# Substitutions in a helical minibinder against a Pedobacter DUF1579 protein

The starting design was an 89-residue minibinder that rested two helices against a DUF1579 domain-containing protein from Pedobacter sp. Every structure and binding effect described here was computed, and none was measured.

Target sequence: MEAEVTMLFDGRFLKYDYQSSLNGKLFQGQMIWAYDLGNEKCQCSWVDTFHMGTGILHSEGQATANGFVVTGSYGWIGIDEPWGWRTELEINGDNQFTVTAYNISPQGEEAKATETIYLRKS

Starting design: PREKFEELEKMVDEAGDDPEKVLEVAYKIKELLESSGLQGFLSNLDPILYWVKKQVKAHKNADPDRRKEIMEDIKEKMRLFIRYVKEYL

Here is the predicted structure of the unmutated complex.
Amino acid sequence: MEAEVTMLFDGRFLKYDYQSSLNGKLFQGQMIWAYDLGNEKCQCSWVDTFHMGTGILHSEGQATANGFVVTGSYGWIGIDEPWGWRTELEINGDNQFTVTAYNISPQGEEAKATETIYLRKS
Amino acid sequence: PREKFEELEKMVDEAGDDPEKVLEVAYKIKELLESSGLQGFLSNLDPILYWVKKQVKAHKNADPDRRKEIMEDIKEKMRLFIRYVKEYL
């Protein structure tokens, strides 16, 4: 999986773009990360071509010592209880960061959905 | 694995008015995803599986018109998921 991190508008937002393939079919995604000073929250908006929906996942949470932890909710029309999705970003040094996501049932049961370790290219 | 997903889609079509058969297909899909290296789809399937379990219970308590609506809805969502997976195969 390849990704690019871009600072937007003099570092006010962070854009994280990625692409990969499964059985030769390309999939892509994008996250916009922000810190909302007025509400003291980290925010992330996410779109991805791999998921069945065409919506935007909005997540909110807090900065950590080495990154962010944000949670959002998602669902389908006609499916009556939303699920949770927690995304954790951890900076592992100057050349590495890790993005981990958890799927959270309406009952609060969690399963790790993805874990991607990004290494800086030279 | 495409052929196996096509067999599972046919099983959905053949479920008649028995929501338990659709639930059985959902569990078979989960097993097939795991054995085929397609675990990335589990986050999409698990909400549908949870929801189908609730629809099975609702179907037991419903009148005939409502039962028909429930069956059409669970079949439609299961077919949508299977077809979506097949786009990657």

The binder's third helix lay across the target's Tyr74, Trp76, Trp83 and Trp85. Its fourth helix ran along the target's loop from Thr49 to Met52 and ended beside target Leu22 and Lys25. Each mutant was made from the best design so far, called the parent sequence, and compared with it.

## 1. Leu80 to Ile and Tyr84 to Ile

With Leu80 to Ile and Tyr84 to Ile, the interface was predicted to bind worse. Both original residues sat on the fourth helix and touched target Met52. Tyr84 also packed against target Phe50 and His51 and hydrogen-bonded to their backbone. The mutant could not be placed reliably. Isoleucine branches close to the backbone and lacks a ring's reach, though either substitution could have been responsible.

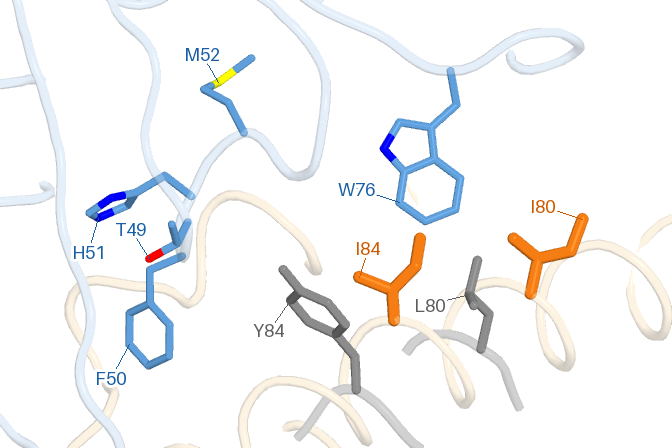
Tyr84 to Ile and Leu80 to Ile near target Phe50, His51 and Met52, with old side chains gray, new ones orange and target residues blue. Dashes in these pictures mark polar contacts in a single prediction; a bond that most other predictions lack is treated as absent in the text.

## 2. Ser43 to Gly and Lys77 to His

With Ser43 to Gly and Lys77 to His, the binder likely ranked below the parent sequence. Ser43, on the third helix, had touched target Trp85 and made a backbone hydrogen bond to target Asn103. Lys77, on the fourth, had rested on target Gly78 and Ile79. No dependable pose emerged. Glycine may have loosened the helix, or histidine may have fitted less well than flexible lysine.

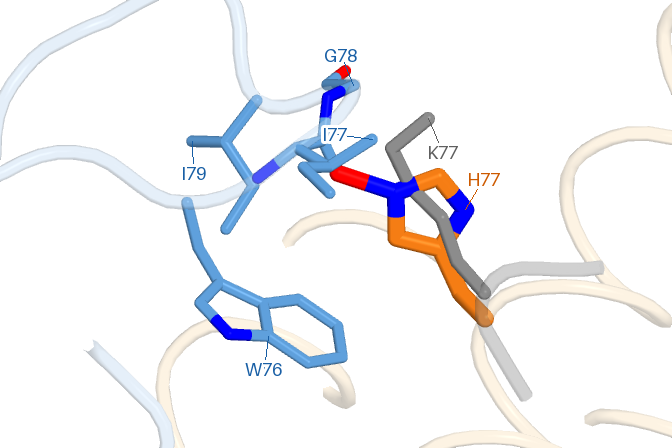
Lys77 to His beside the target's Trp76, Ile77, Gly78 and Ile79.

## 3. Tyr88 to Trp

With Tyr88 to Trp, the binder was expected to grip the target less well. Near the end of the fourth helix, Tyr88 had packed against target Leu22, Lys25 and Phe50, with hydrogen bonds to target Asn23 and the backbone of Thr49. Tryptophan is bulkier and has no hydroxyl, but the mutant's placement was too uncertain to show whether either difference mattered.

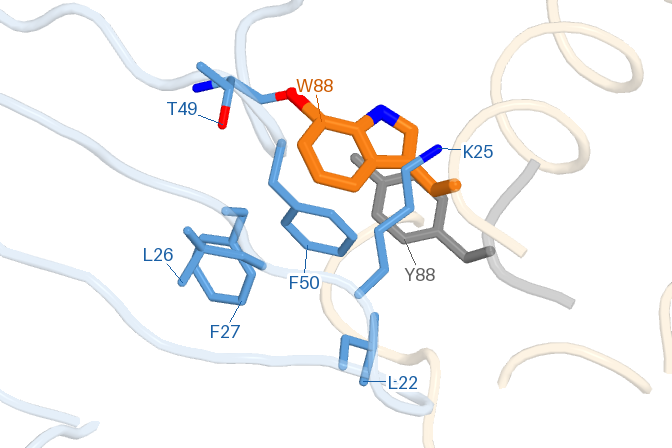
Tyr88 to Trp among the target's Leu22, Lys25, Phe27 and Phe50.

## 4. Tyr84 to Met

For Tyr84 to Met, predicted affinity went down, and the binding arrangement was unresolved. This single substitution showed that position 84 mattered in its own right. Methionine is hydrophobic but flexible, so it probably could not replace the flat, rigid surface that tyrosine had offered to target Phe50 and His51.

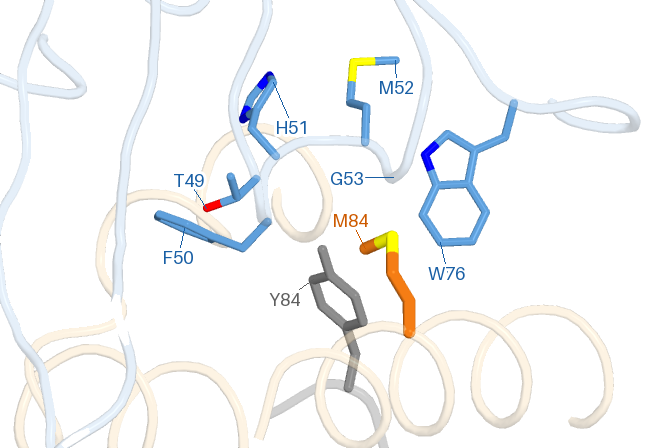
Tyr84 to Met next to the target's Phe50, His51 and Met52.

## 5. Phe41 to Gln and Tyr84 to Asp

Phe41 to Gln together with Tyr84 to Asp gave a worse predicted binder. Phe41, on the third helix, had packed against target Leu22 and Phe50, so the pair removed two rings from around that target phenylalanine. No convincing complex formed in the model. Polar side chains are costly to bury, which plausibly counted against both replacements.

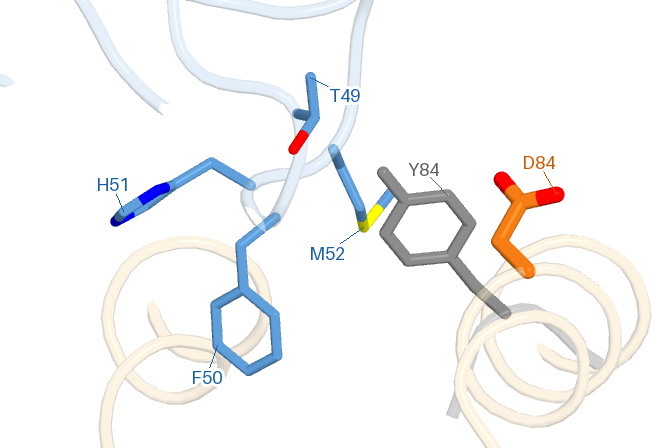
Tyr84 to Asp facing the target loop from Thr49 to Met52.

## 6. Pro47 to Lys and Leu80 to Phe

After Pro47 to Lys and Leu80 to Phe, modelled binding moved downward. Pro47, on the third helix, had nestled against target Tyr74 and Trp83, while Leu80 had touched target Met52. The mutant's position on the target was uncertain. A charge may have been unwelcome among those rings, or the phenylalanine may have crowded its site.

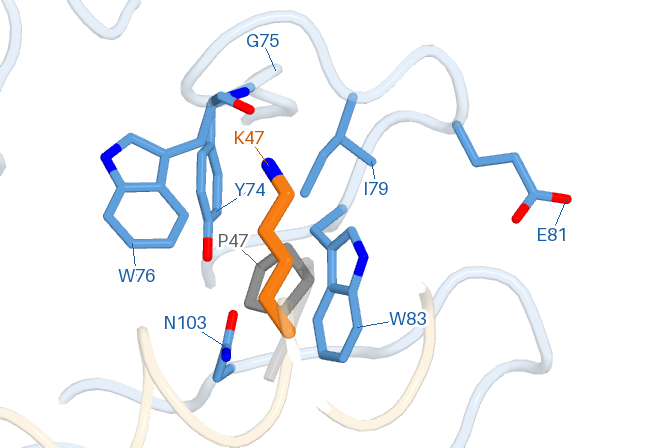
Pro47 to Lys near the target's Tyr74, Trp76, Ile79 and Trp83.

## 7. Lys54 to Pro

For the Lys54 to Pro mutant, the computed interface bound worse. Lys54 had formed a salt bridge with target Glu81, and no trustworthy pose was found without it. Proline removes the charge and also disrupts backbone hydrogen bonding within a helix, so the loss could not be assigned to the salt bridge alone.

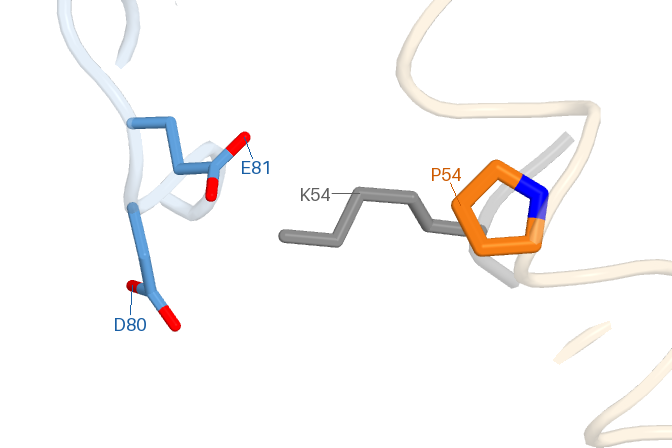
Lys54 to Pro opposite the target's Asp80 and Glu81.

## 8. Ile48 to Val and Tyr88 to Trp

With Ile48 to Val and Tyr88 to Trp, the binder likely ranked above the parent sequence, and both substitutions were carried forward. Val48, on the third helix, touched target Trp76 as isoleucine had. Trp88 kept tyrosine's packing partners and the backbone bond to target Asn23, and additionally reached target Phe27. Its bond to target Thr49 was gone, as was one from binder Trp51 to target Gly78.

The larger ring seemed to cover more hydrophobic surface. Yet Trp88 alone had fared worse in mutant 3, so the result apparently depended on Val48, for reasons the contacts did not reveal.

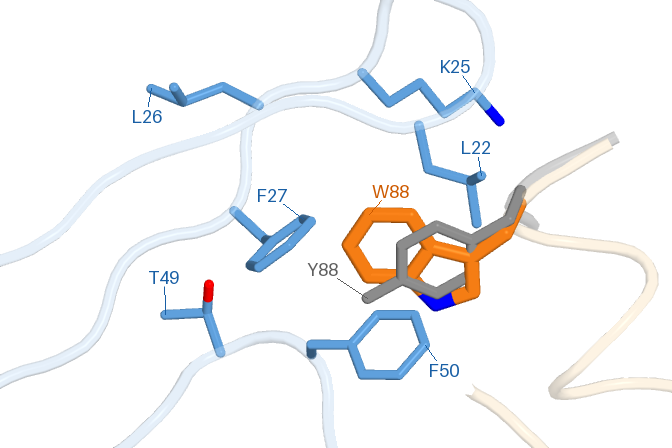
Tyr88 to Trp with the target's Leu22, Lys25, Leu26, Phe27 and Phe50.

## 9. Leu80 to Val and Trp88 to Val

With Leu80 to Val and Trp88 to Val, the modelled grip on the target weakened, and the pose became unreliable. In the parent sequence, Leu80 only grazed target Ile77, whereas Trp88 spanned target Leu22, Lys25, Phe27 and Phe50. Losing that broad ring was the likelier cause, although valine also favors helices less than leucine does.

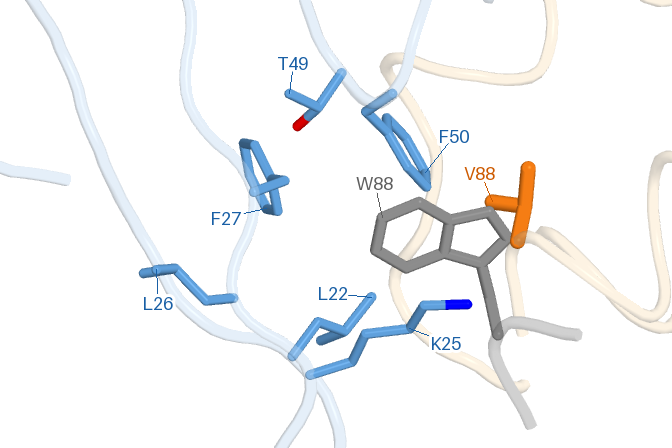
Trp88 to Val beside the target's Leu22, Lys25, Phe27 and Phe50.

## 10. Pro47 to Ala

For Pro47 to Ala, predicted affinity fell. Alanine still touched target Trp83 but no longer reached target Tyr74, and a new contact between binder Ser43 and target Asn103 did not compensate. Since alanine suits helices well, the likely problem was too little nonpolar bulk between the target's rings.

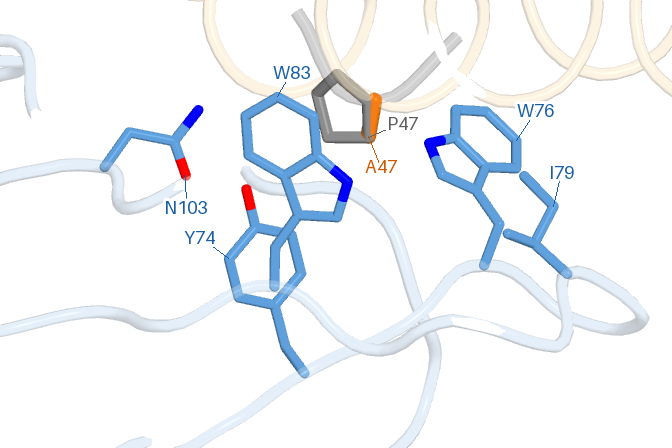
Pro47 to Ala near the target's Tyr74 and Trp83.

## 11. Asp46 to Glu and Tyr50 to Phe

Asp46 to Glu with Tyr50 to Phe made a far worse predicted binder. Both third-helix residues had leaned on target Trp83. Tyr50 had also touched target Pro106 and Gln107 and hydrogen-bonded to target Glu81. The mutant lacked a credible pose, leaving it unclear whether the longer acid or the missing hydroxyl made two conservative changes so costly.

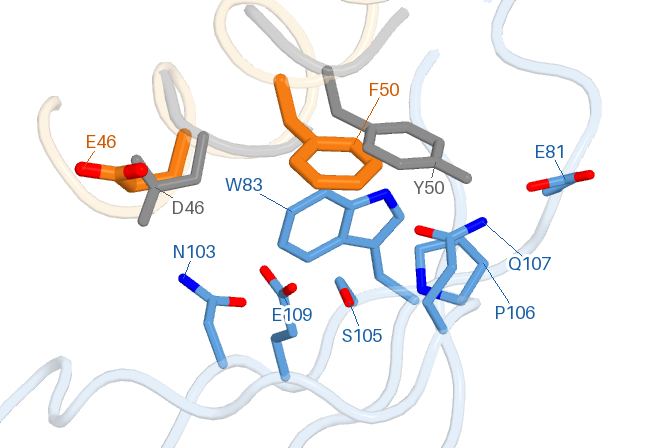
Tyr50 to Phe and Asp46 to Glu around the target's Glu81, Trp83, Pro106 and Gln107.

## 12. Asn44 to Lys and Pro47 to Ile

After Asn44 to Lys and Pro47 to Ile, modelled binding moved upward, and this mutant became the parent sequence. Asn44, on the third helix, had only brushed target residues 50 to 52. The longer lysine hydrogen-bonded to the backbone of target His51 and lay against target Trp76. Ile47 kept target Tyr74 and Trp83 and added Ile79, consistent with a site that favored nonpolar bulk. Neither substitution was tested alone.

Among other shifts, binder Tyr84 traded target Met52 for Trp76. Binder Tyr50 lost its hydrogen bond to target Glu81, so that bond appeared dispensable here.

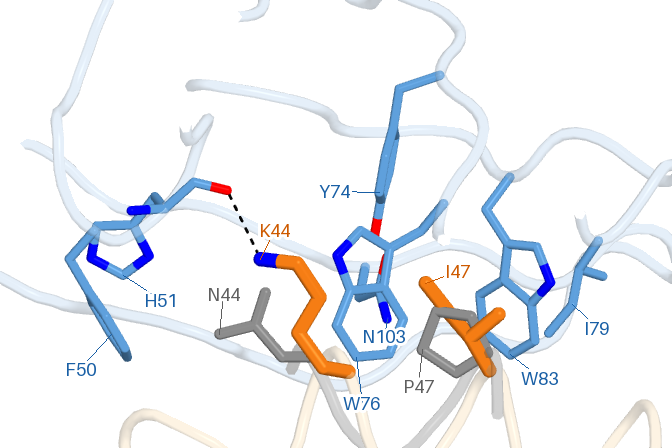
Pro47 to Ile and Asn44 to Lys among the target's His51, Tyr74, Trp76, Ile79 and Trp83.

## 13. Gly40 to Leu

For the Gly40 to Leu mutant, the interface was predicted to bind better, and the substitution was kept. Glycine, early in the third helix, had made only a glancing contact with target Phe50. Leucine packed against target Leu22, Phe27 and Phe50. It probably filled vacant space on that hydrophobic patch and may also have steadied the helix.

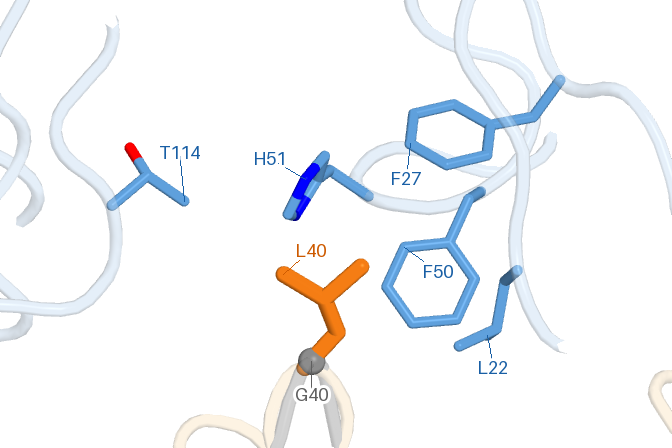
Gly40 to Leu beside the target's Leu22, Phe27 and Phe50.

## 14. Lys44 to Ile and Tyr50 to Thr

With Lys44 to Ile and Tyr50 to Thr, the binder likely ranked far below the parent sequence. Isoleucine could not supply lysine's side-chain hydrogen bond to target His51, and threonine was probably too short to cover target Trp83, Pro106 and Gln107. With no firm pose, the effects could not be separated, though this was the second large drop involving binder Tyr50.

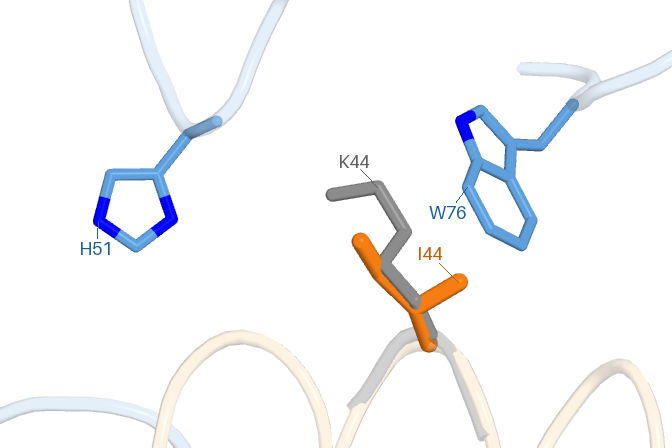
Lys44 to Ile near target His51 and Trp76, with the mutant laid onto the earlier design's pose.

## 15. Ser43 to Pro and Tyr84 to Trp

With Ser43 to Pro and Tyr84 to Trp, the binder was expected to grip the target better, and both were carried forward. Pro43 kept serine's packing and backbone bond with target Asn103 and added target Trp85 and Ala113. Proline is often tolerated near the start of a helix, where this one sat.

Trp84 packed against target Phe50 and Trp76 as tyrosine had, but without the hydrogen bond to the Phe50 backbone. Binder Lys44 also gained target Tyr74, while binder Lys77 left target Gly78. The gain belonged to the pair.

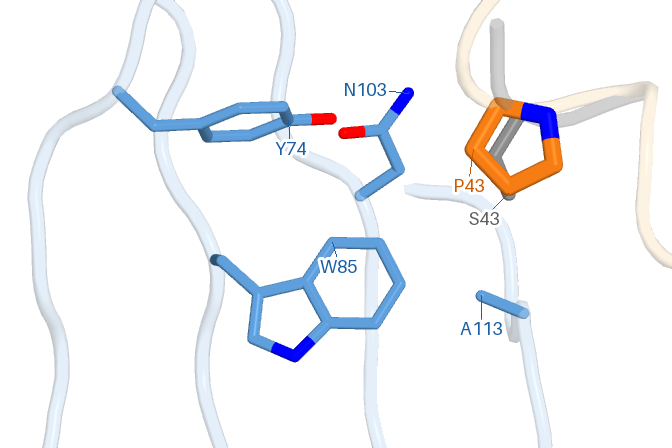
Ser43 to Pro near the target's Trp85, Asn103 and Ala113.

## 16. Pro43 to Met and Asp46 to Trp

For Pro43 to Met with Asp46 to Trp, predicted affinity dropped. Met43 traded packing against target Asn103 for His51. Trp46 extended beyond target Trp83 to Asn103, Ser105, Glu109, Glu110 and Ala111, a mostly polar surface. Meanwhile binder Leu40, Lys44 and Ile47 lost target Phe27, Tyr74 and Ile79, respectively. The added bulk may have shifted the helix away from more valuable hydrophobic packing.

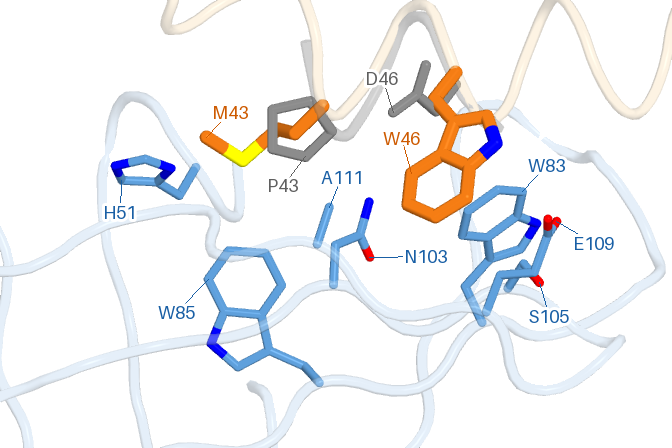
Pro43 to Met and Asp46 to Trp near the target's Trp83, Trp85, Asn103 and Glu109.

## 17. Ala58 to Glu and Trp84 to Phe

Ala58 to Glu with Trp84 to Phe left predicted binding about the same, so the parent sequence was retained. Position 58, on the third helix, made no lasting target contact with either side chain. Phe84 kept target Phe50 and Trp76, although binder Lys44 lost target Tyr74. An aromatic ring seemed sufficient at position 84, even without a hydrogen-bond donor.

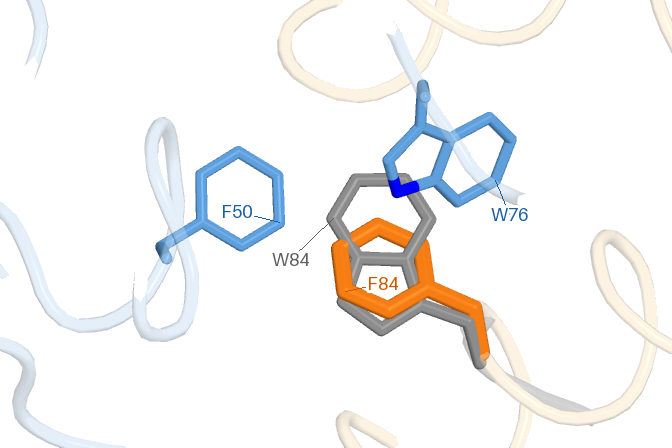
Trp84 to Phe beside the target's Phe50 and Trp76.

## The resulting design and what the target favored

Mutant 15 was the best overall, with a confidently modelled interface and far better predicted binding than the start. It carried Gly40 to Leu, Ser43 to Pro, Asn44 to Lys, Pro47 to Ile, Ile48 to Val, Tyr84 to Trp and Tyr88 to Trp.

Final design: PREKFEELEKMVDEAGDDPEKVLEVAYKIKELLESSGLQLFLPKLDIVLYWVKKQVKAHKNADPDRRKEIMEDIKEKMRLFIRWVKEWL

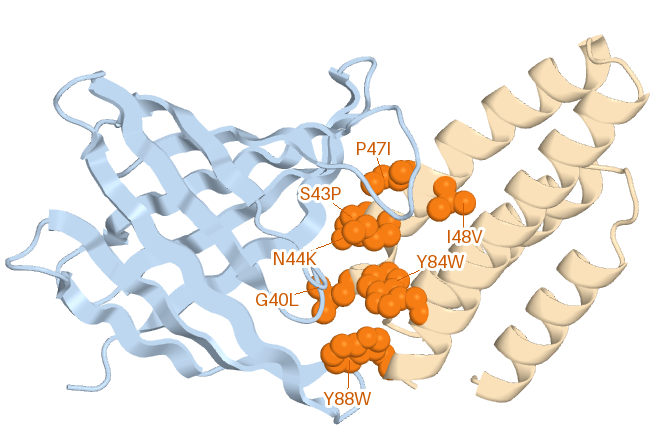
The final complex, with the target pale blue, the binder pale orange and side chains that differ from the start as orange spheres.

The predictions favored hydrophobic coverage of two target regions. Around target Leu22, Phe27 and Phe50, that meant binder Leu40 and Phe41, an aromatic ring at 84, and Trp88 accompanied by Val48. Around target Tyr74, Trp76, Trp83 and Trp85, it meant a compact proline at binder position 43 and a medium-sized nonpolar residue at 47. The favored polar partners were binder Lys44 for the backbone of target His51 and binder Lys54 for target Glu81.

The predictions argued against non-aromatic residues at binder position 84, alanine at 47 and proline at 54. From paired substitutions only, they also discouraged replacing Tyr50, enlarging Asp46, shrinking Trp88 or putting a charge at 47. Extra contact looked most useful when it filled hydrophobic space and left the existing packing intact.